The nanobody covers a mixed surface on its target, a GyrI-like domain-containing protein from Bacillaceae. Helical residues supply a hydrophobic patch with polar and charged side chains alongside, and neighboring strands and a loop make up the rest.

Target sequence: MSYDILTLAAYRAIGLKWEGTFSEIVPNLKNVIQQMEDRADELEHKINSNIQLGLSYHTIENGFVHYAVYEVSEEQEIPDGMMEIKVPERTYV

Starting nanobody: DVQLVESGGGLVQPGGSLRLSCAASGRSISTYSMGWFRQAPGKAREFVVAISALGITEDAVSLEGRFTISRDNAKNTVYLQINSLRPEDTAVYYCASWRGNIFGFYGIPELANYWGQGTLVTVSS

Computed backbone of the complex, before any changes:
């Protein structure tokens, strides 16, 4: 059980998206995280450049979408295969 | 590569408390998620708790808050505080680390990138 409360202001992030079924998690989630770490230096203006964020959303049946991303302070050219997301303010417990 | 070494295990009485340490070397843990699993004799390895690089924690629901993780990035060390020890807590406790944030999925052992060798905790009546 965790008592930690963390509120993150809205932010911009850039990185890789993976989507798939829960049965595909082990090879694919680990792979997209590694691919994003390997490509982290392609991004400019990273905030906390050593910390990769992970955002998972259960928006598909029997699966999810995962974003392996880094927070950035400014718009910039998006590297091949990556995407920009804007994440609204959220509170974590 | 990261090497993880657990310590602090031993023999304790029911109702007692114990703090385990996981010393990391090779790389800073400041950007890693860190966590603990345990394995009782004859059972599968079981998730206990994890903490992300941002301090967000995920606990195993069945353990009801008796296990608290903390991290000290300056010492490159992660701790597990175990309170109200019970005989069923007897297990080898393993430290694990993850390159990314996988909140909701830390309980899948195959997703961990590095493992320690384990430290034995024995709770006897």
């Amino acid at each position: 059980m965790s008592y930690d409360i963390l509120t993150l202001a809205a932010y911009r992030a850039i990185g890789l998206k993976w989507e798939g079924t829960f049965s595909e998690i082990v090879p694919n989630l680990k792979n997209v995280i590694q691919q994003m770490e390997d490509r982290a230096d392609e991004l400019e203006h990273k905030i906390n450049s050593n910390i990769q964020l992970g955002l998972s959303y259960h928006t598909i049946e029997n699966g999810f979408v995962h974003y392996a991303v880094y927070e950035v302070s400014e718009e910039q050219e998006i590297p091949d295969g990556m995407m920009e997301i804007k994440v609204p303010e959220r509170t974590y417990v | 590569d990261v090497q993880l070494v657990e310590s602090g295990g031993g023999l304790v009485q029911p109702g007692g408390s114990l703090r385990l340490s996981c010393a990391a070397s090779g790389r800073s843990i400041s950007t890693y998620s860190m966590g603990w699993f345990r394995q009782a004799p004859g059972k599968a390895r079981e998730f206990v708790v994890a903490i992300s690089a941002l301090g967000i924690t995920e606990d195993a629901v069945s353990l009801e808050g008796r296990f608290t993780i903390s991290r000290d990035n300056a010492k490159n060390t992660v701790y597990l505080q175990i309170n109200s020890l019970r005989p069923e807590d007897t297990a080898v406790y393993y430290c694990a680390s993850w390159r990314g944030n996988i909140f909701g999925f830390y309980g899948i052992p195959e997703l961990a990138n590095y493992w320690g060798q384990g430290t034995l905790v024995t709770v006897s009546s």

Numbering runs sequentially along each chain rather than by an antibody scheme. All structures and binding changes here are computed, not measured. Each step makes one substitution in the working design, meaning the best so far.

## Step 1: L111F

According to the prediction, L111F makes the binder much worse at holding the target. Leu111, in CDR3, rests against the target's helical Ile25, Leu29 and Lys30, plus Val26. With Phe, the model cannot place the binder reliably. The rigid ring may not fit where a branched chain does.

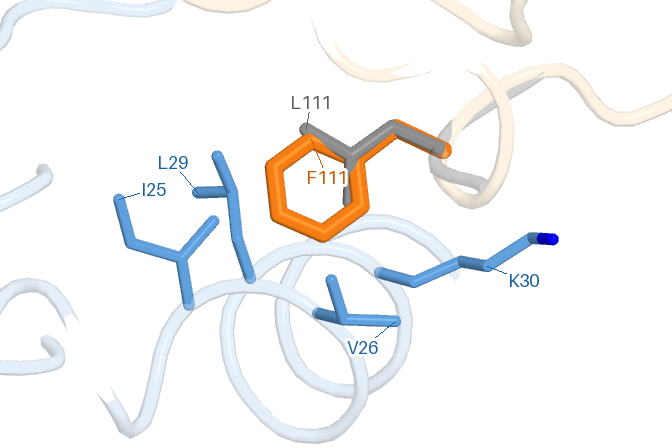
L111F overlaid on the earlier pose, with the old side chain gray, the new one orange, and target Ile25, Val26, Leu29 and Lys30 blue. Each close-up shows one of several predicted models, with close polar atoms joined by dashes; the description keeps to bonds found in a majority of the models.

## Step 2: F105W

F105W has essentially no predicted effect on binding. Phe105, in CDR3, sits against the target's hydrophobic Phe22, Ile25, Leu29 and Phe64. Trp keeps all four and adds a hydrogen bond to target Ser56. Elsewhere, binder Leu54 and Asn101 reach target Leu53, while binder Arg99 loses its hydrogen bond to Gln34. Gains and losses may cancel, and Phe stays.

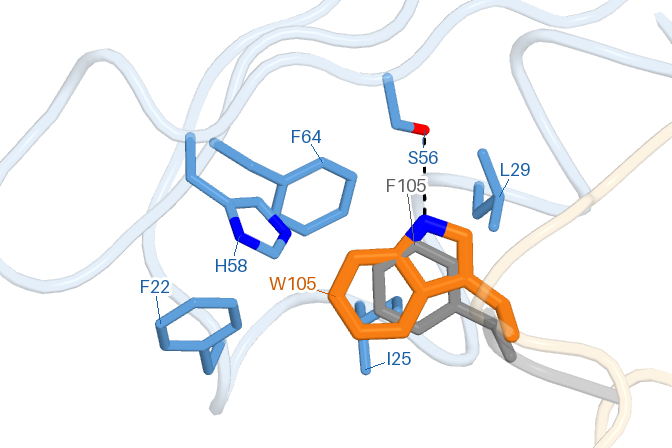
F105W with target Phe22, Ile25, Leu29, Ser56 and Phe64.

## Step 3: L54R

With L54R, predicted binding comes out weaker than for the working design. This CDR2 residue trades its contact with target Ile51 for one with Leu53 and a salt bridge to Glu71. Charges are costly to strip of water, so the ion pair may not repay the lost hydrophobic contact.

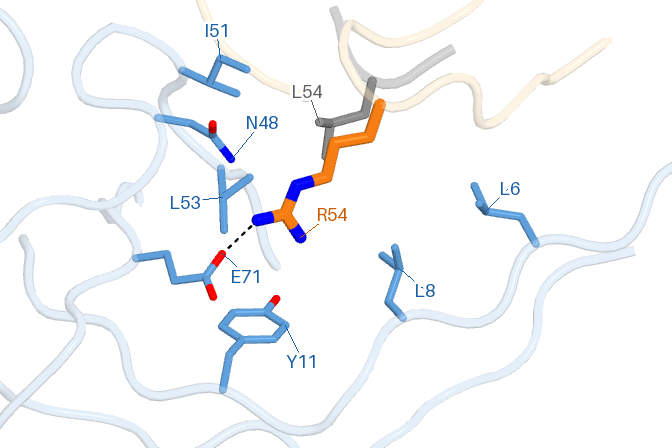
L54R with target Ile51, Leu53 and Glu71.

## Step 4: T31H

The model says T31H loosens the binder's hold. Thr31, in CDR1, touches Asn50 and Ile51 in the target's loop, whereas His touches only Asn50. Threonine's compact, methyl-bearing side chain probably suits Ile51 better.

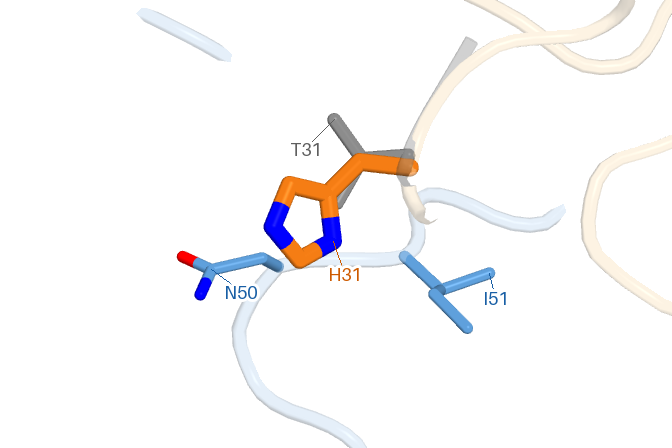
T31H with target Asn50 and Ile51.

## Step 5: R99E

R99E is computed to be highly unfavorable. Arg99, in CDR3, lies along the target's helix, hydrogen bonding to Gln34 and forming a salt bridge with Glu37. The Glu variant has no dependable docking position, plausibly because it brings one negative charge up against another.

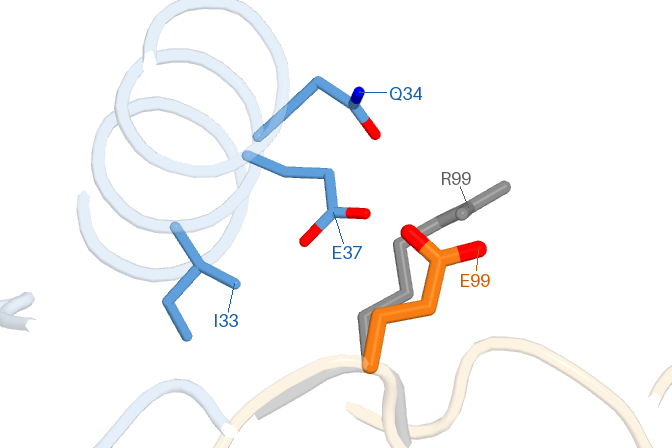
R99E with target Ile33, Gln34 and Glu37.

## Step 6: D59E

With D59E, modelled binding is about equal to that of the working design. Asp59, in CDR2, only grazes the target's Met1 and Ser2, and Glu makes no lasting contact. The position looks peripheral, and Asp stays.

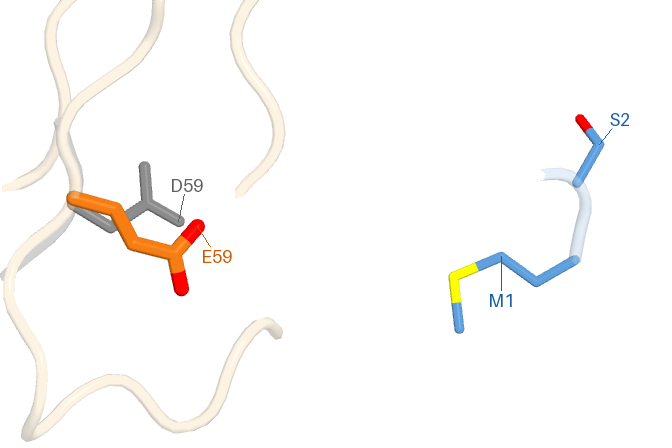
D59E with target Met1 and Ser2.

## Step 7: R99L

According to the prediction, R99L makes the binder better at holding the target. Leu gives up arginine's hydrogen bond and salt bridge, but still lies against target Gln34 and Glu37 and now reaches Ile33. The gain comes despite binder Thr31 losing target Asn50 and binder Ile56 losing Tyr92.

Nonpolar packing along this helix seems to be worth more than the ion pair. That suggests the trouble with Glu was its charge, rather than the absence of Arg. R99L joins the working design.

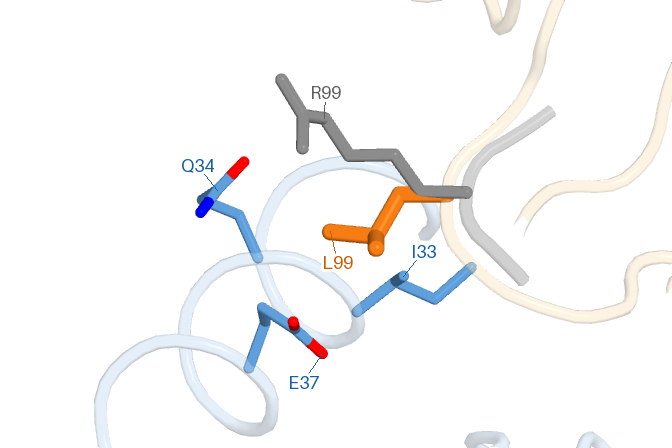
R99L with target Ile33, Gln34 and Glu37.

## Step 8: A112G

A112G is strongly unfavorable in the model. Ala112, in CDR3, hydrogen bonds through its backbone to target Lys30. Gly only brushes that lysine, and the binder shifts on the target. Glycine has the same backbone atoms, so its extra flexibility may be what undoes the bond.

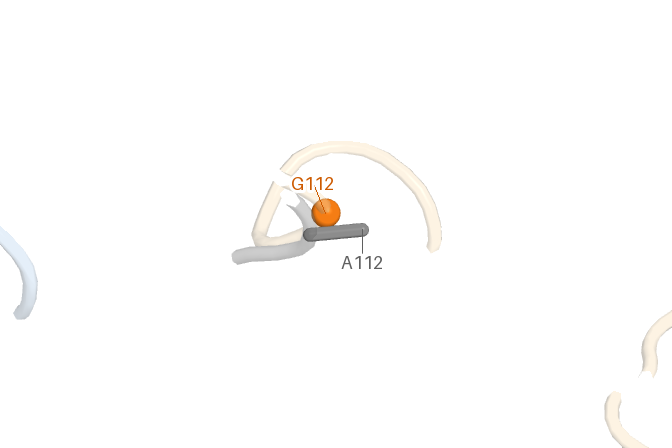
A112G with the old binder overlaid on the new pose, and no target residue close enough to show.

## Step 9: G100S

With G100S, predicted binding comes out stronger than for the working design. Gly100, in CDR3, has only a glancing contact with target Ile33 and Gln52. Ser settles against both and hydrogen bonds to the Gln52 backbone.

Next door, binder Asn101 now contacts target Gly54 and hydrogen bonds to its backbone, while binder Ile56 regains Tyr92. A small hydroxyl side chain appears to fill a gap and steady this part of the loop. G100S is carried forward alongside R99L.

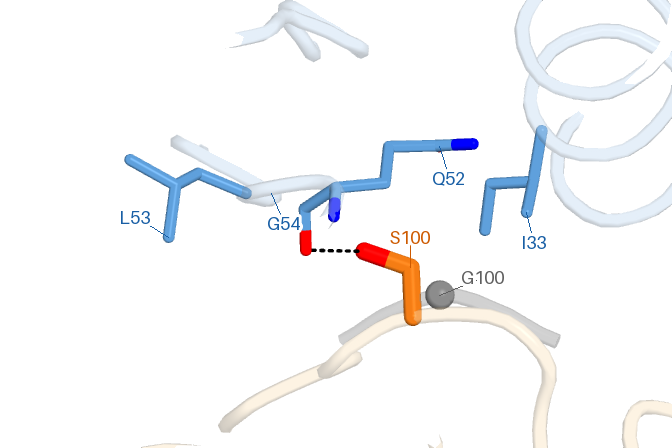
G100S with target Ile33, Gln52, Leu53 and Gly54.

## Step 10: F105V

The model has F105V making the binder much worse at holding the target. Where Phe spans target Phe22, Ile25, Leu29 and Phe64, Val scarcely reaches Leu29. Binder Thr31 recovers target Asn50, but that does not compensate. Val is hydrophobic but apparently too short.

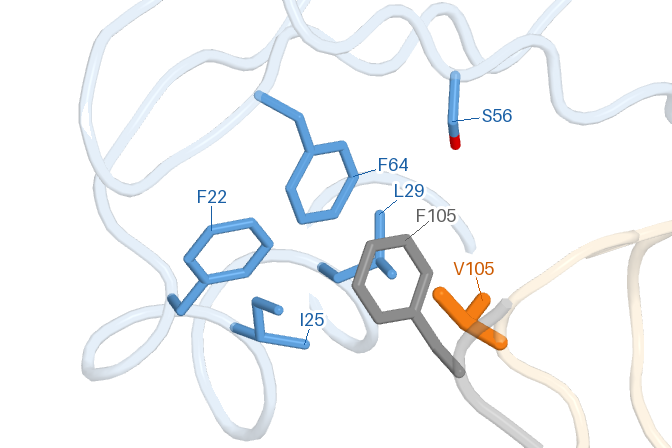
F105V with target Phe22, Ile25, Leu29 and Phe64.

## Step 11: L111Y

L111Y is predicted to be very unfavorable. Leu111 now rests on target Ile25, Val26 and Leu29, and the Tyr variant yields no trustworthy placement. As with Phe, the ring may be the wrong shape, and this one adds a hydroxyl near nonpolar side chains.

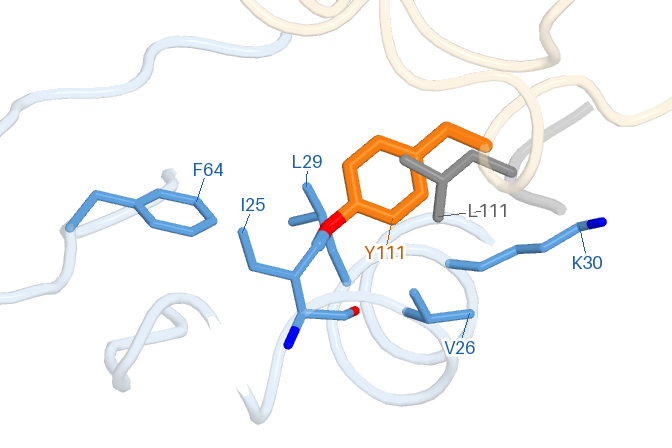
L111Y with target Ile25, Val26, Leu29 and Lys30.

## Step 12: L111T

With L111T, computed binding falls far below that of the working design. Thr loses target Ile25 and Val26 and only skims Leu29 and Lys30, probably because it is too short and polar.

Other contacts rearrange too. Binder Ser100 loses its hydrogen bond to the target's Gln52 backbone, binder Asn101 moves from Gly54 to that backbone, and binder Thr31 picks up Asn50.

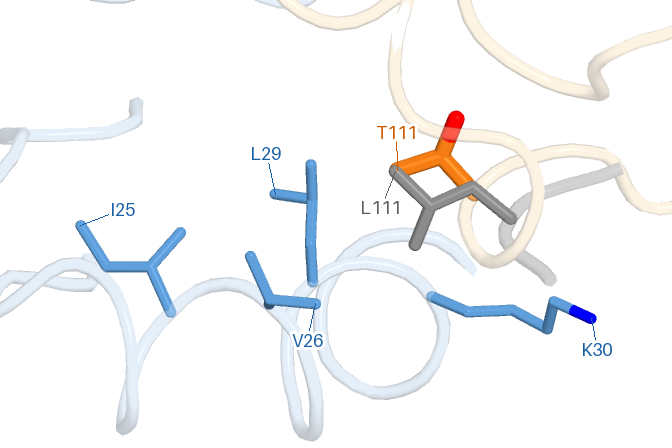
L111T with target Ile25, Val26, Leu29 and Lys30.

## Step 13: S100R

According to the prediction, S100R greatly weakens the binder's hold. Ser fits against target Ile33 and Gln52 and bonds to the latter's backbone, while Arg leaves the model without a credible complex. A space that suits Ser, and tolerates Gly, is likely too tight for a long, charged chain.

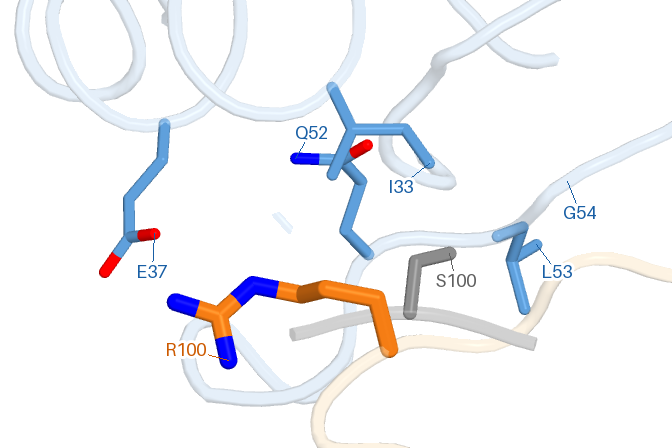
S100R with target Ile33, Glu37, Gln52 and Gly54.

## Step 14: I56F

I56F is roughly neutral in the model. Ile56, in CDR2, lies on the target's strand residues Leu6 and Tyr92. Phe keeps both and adds Leu8, and the contacts don't explain why that brings no gain. Ile stays.

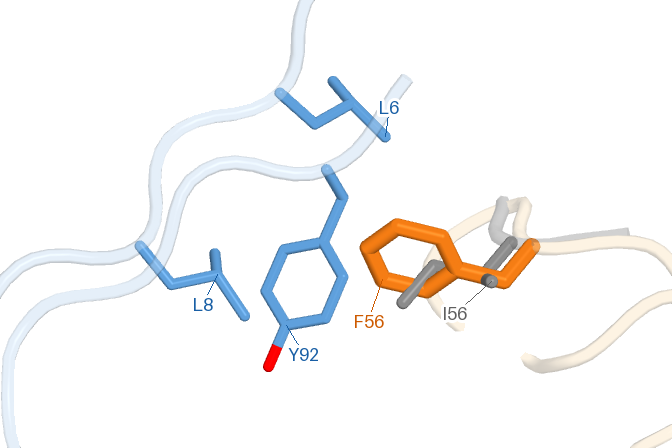
I56F with target Leu6, Leu8 and Tyr92.

## Step 15: F105D

With F105D, predicted binding comes out much weaker than for the working design. Asp hydrogen bonds to target Ser56 and His58 but abandons all of phenylalanine's hydrophobic partners. Binder Ser100, Asn101 and Thr31 rearrange as in step 12. The new bonds probably cannot pay for leaving the patch uncovered and putting a charge beside it.

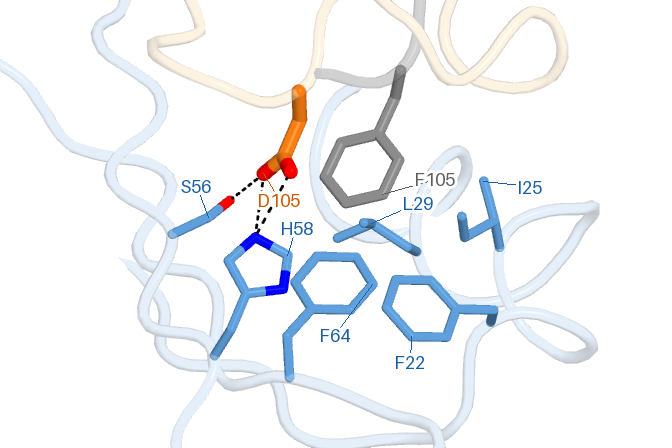
F105D with target Phe22, Leu29, Ser56, His58 and Phe64.

## Step 16: F105W

According to the prediction, F105W makes the binder much worse at holding the target, although it was neutral before R99L and G100S. Trp again keeps the hydrophobic contacts and bonds to target Ser56.

This time, binder Leu99 comes away from target Gln34 and Glu37, and binder Asn101 loses its hydrogen bond to Gly54. Both Ser100 and Asn101 gain bonds to target Gln52. The larger ring may displace the loop, at a greater cost now that positions 99 to 101 fit differently.

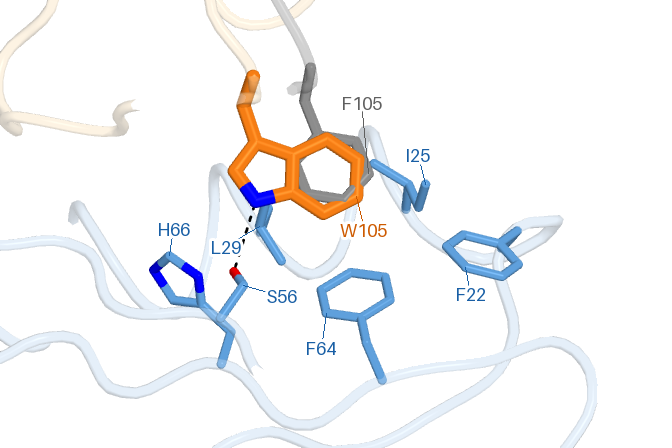
F105W with target Phe22, Ile25, Leu29, Ser56 and Phe64.

## Step 17: L111P

L111P is computed to be severely unfavorable. Leucine's contacts with target Ile25, Val26 and Leu29 give way to a complex the model cannot settle on. Pro lacks leucine's reach, and its ring may distort the backbone between binder Glu110 and Ala112, which both bond to target Lys30.

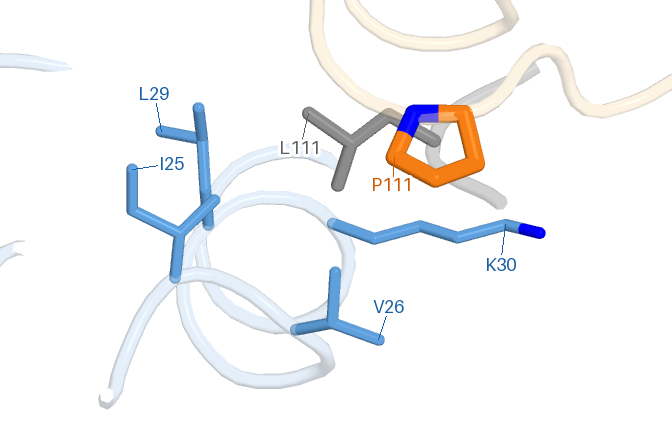
L111P overlaid on the earlier pose, with target Ile25, Val26, Leu29 and Lys30.

## The resulting design

The best design carries R99L and G100S. It is predicted to bind far better than the starting nanobody, and its interface is modelled with confidence.

Final sequence: DVQLVESGGGLVQPGGSLRLSCAASGRSISTYSMGWFRQAPGKAREFVVAISALGITEDAVSLEGRFTISRDNAKNTVYLQINSLRPEDTAVYYCASWLSNIFGFYGIPELANYWGQGTLVTVSS

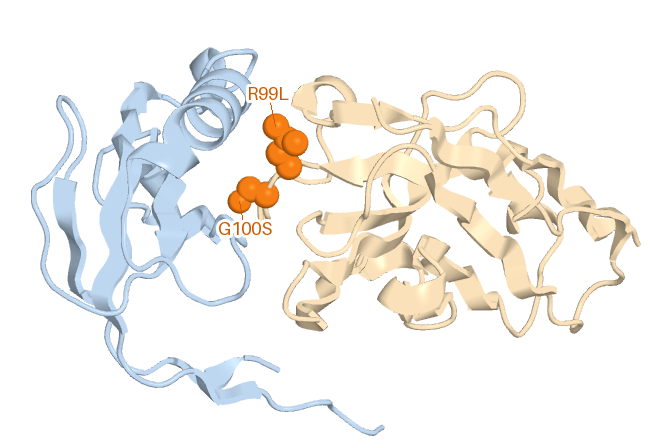
The final complex, with the target pale blue, the binder pale orange and the substituted side chains as orange spheres.

The predictions favor a closely fitted CDR3 over the target's hydrophobic patch of Phe22, Ile25, Val26, Leu29 and Phe64. Binder Phe105 and Leu111 carry that contact, flanked by Ile102 and Ile108. At 105, Phe is preferred: short or charged replacements fare badly, and Trp is neutral at best. At 111, Leu beats both aromatics tried, as well as Thr and Pro.

Nearby, the model favors nonpolar Leu at 99 against target Ile33, small Ser at 100 to bond with the Gln52 backbone, and Ala at 112 to keep the backbone bond to Lys30. Avoid Glu at 99, Arg at 100 and Gly at 112. Outside CDR3, Thr31 and Leu54 are favored over His and Arg, while 56 accepts either Ile or Phe and 59 either acid. On this surface, a snug fit tends to be predicted to help more than an added salt bridge.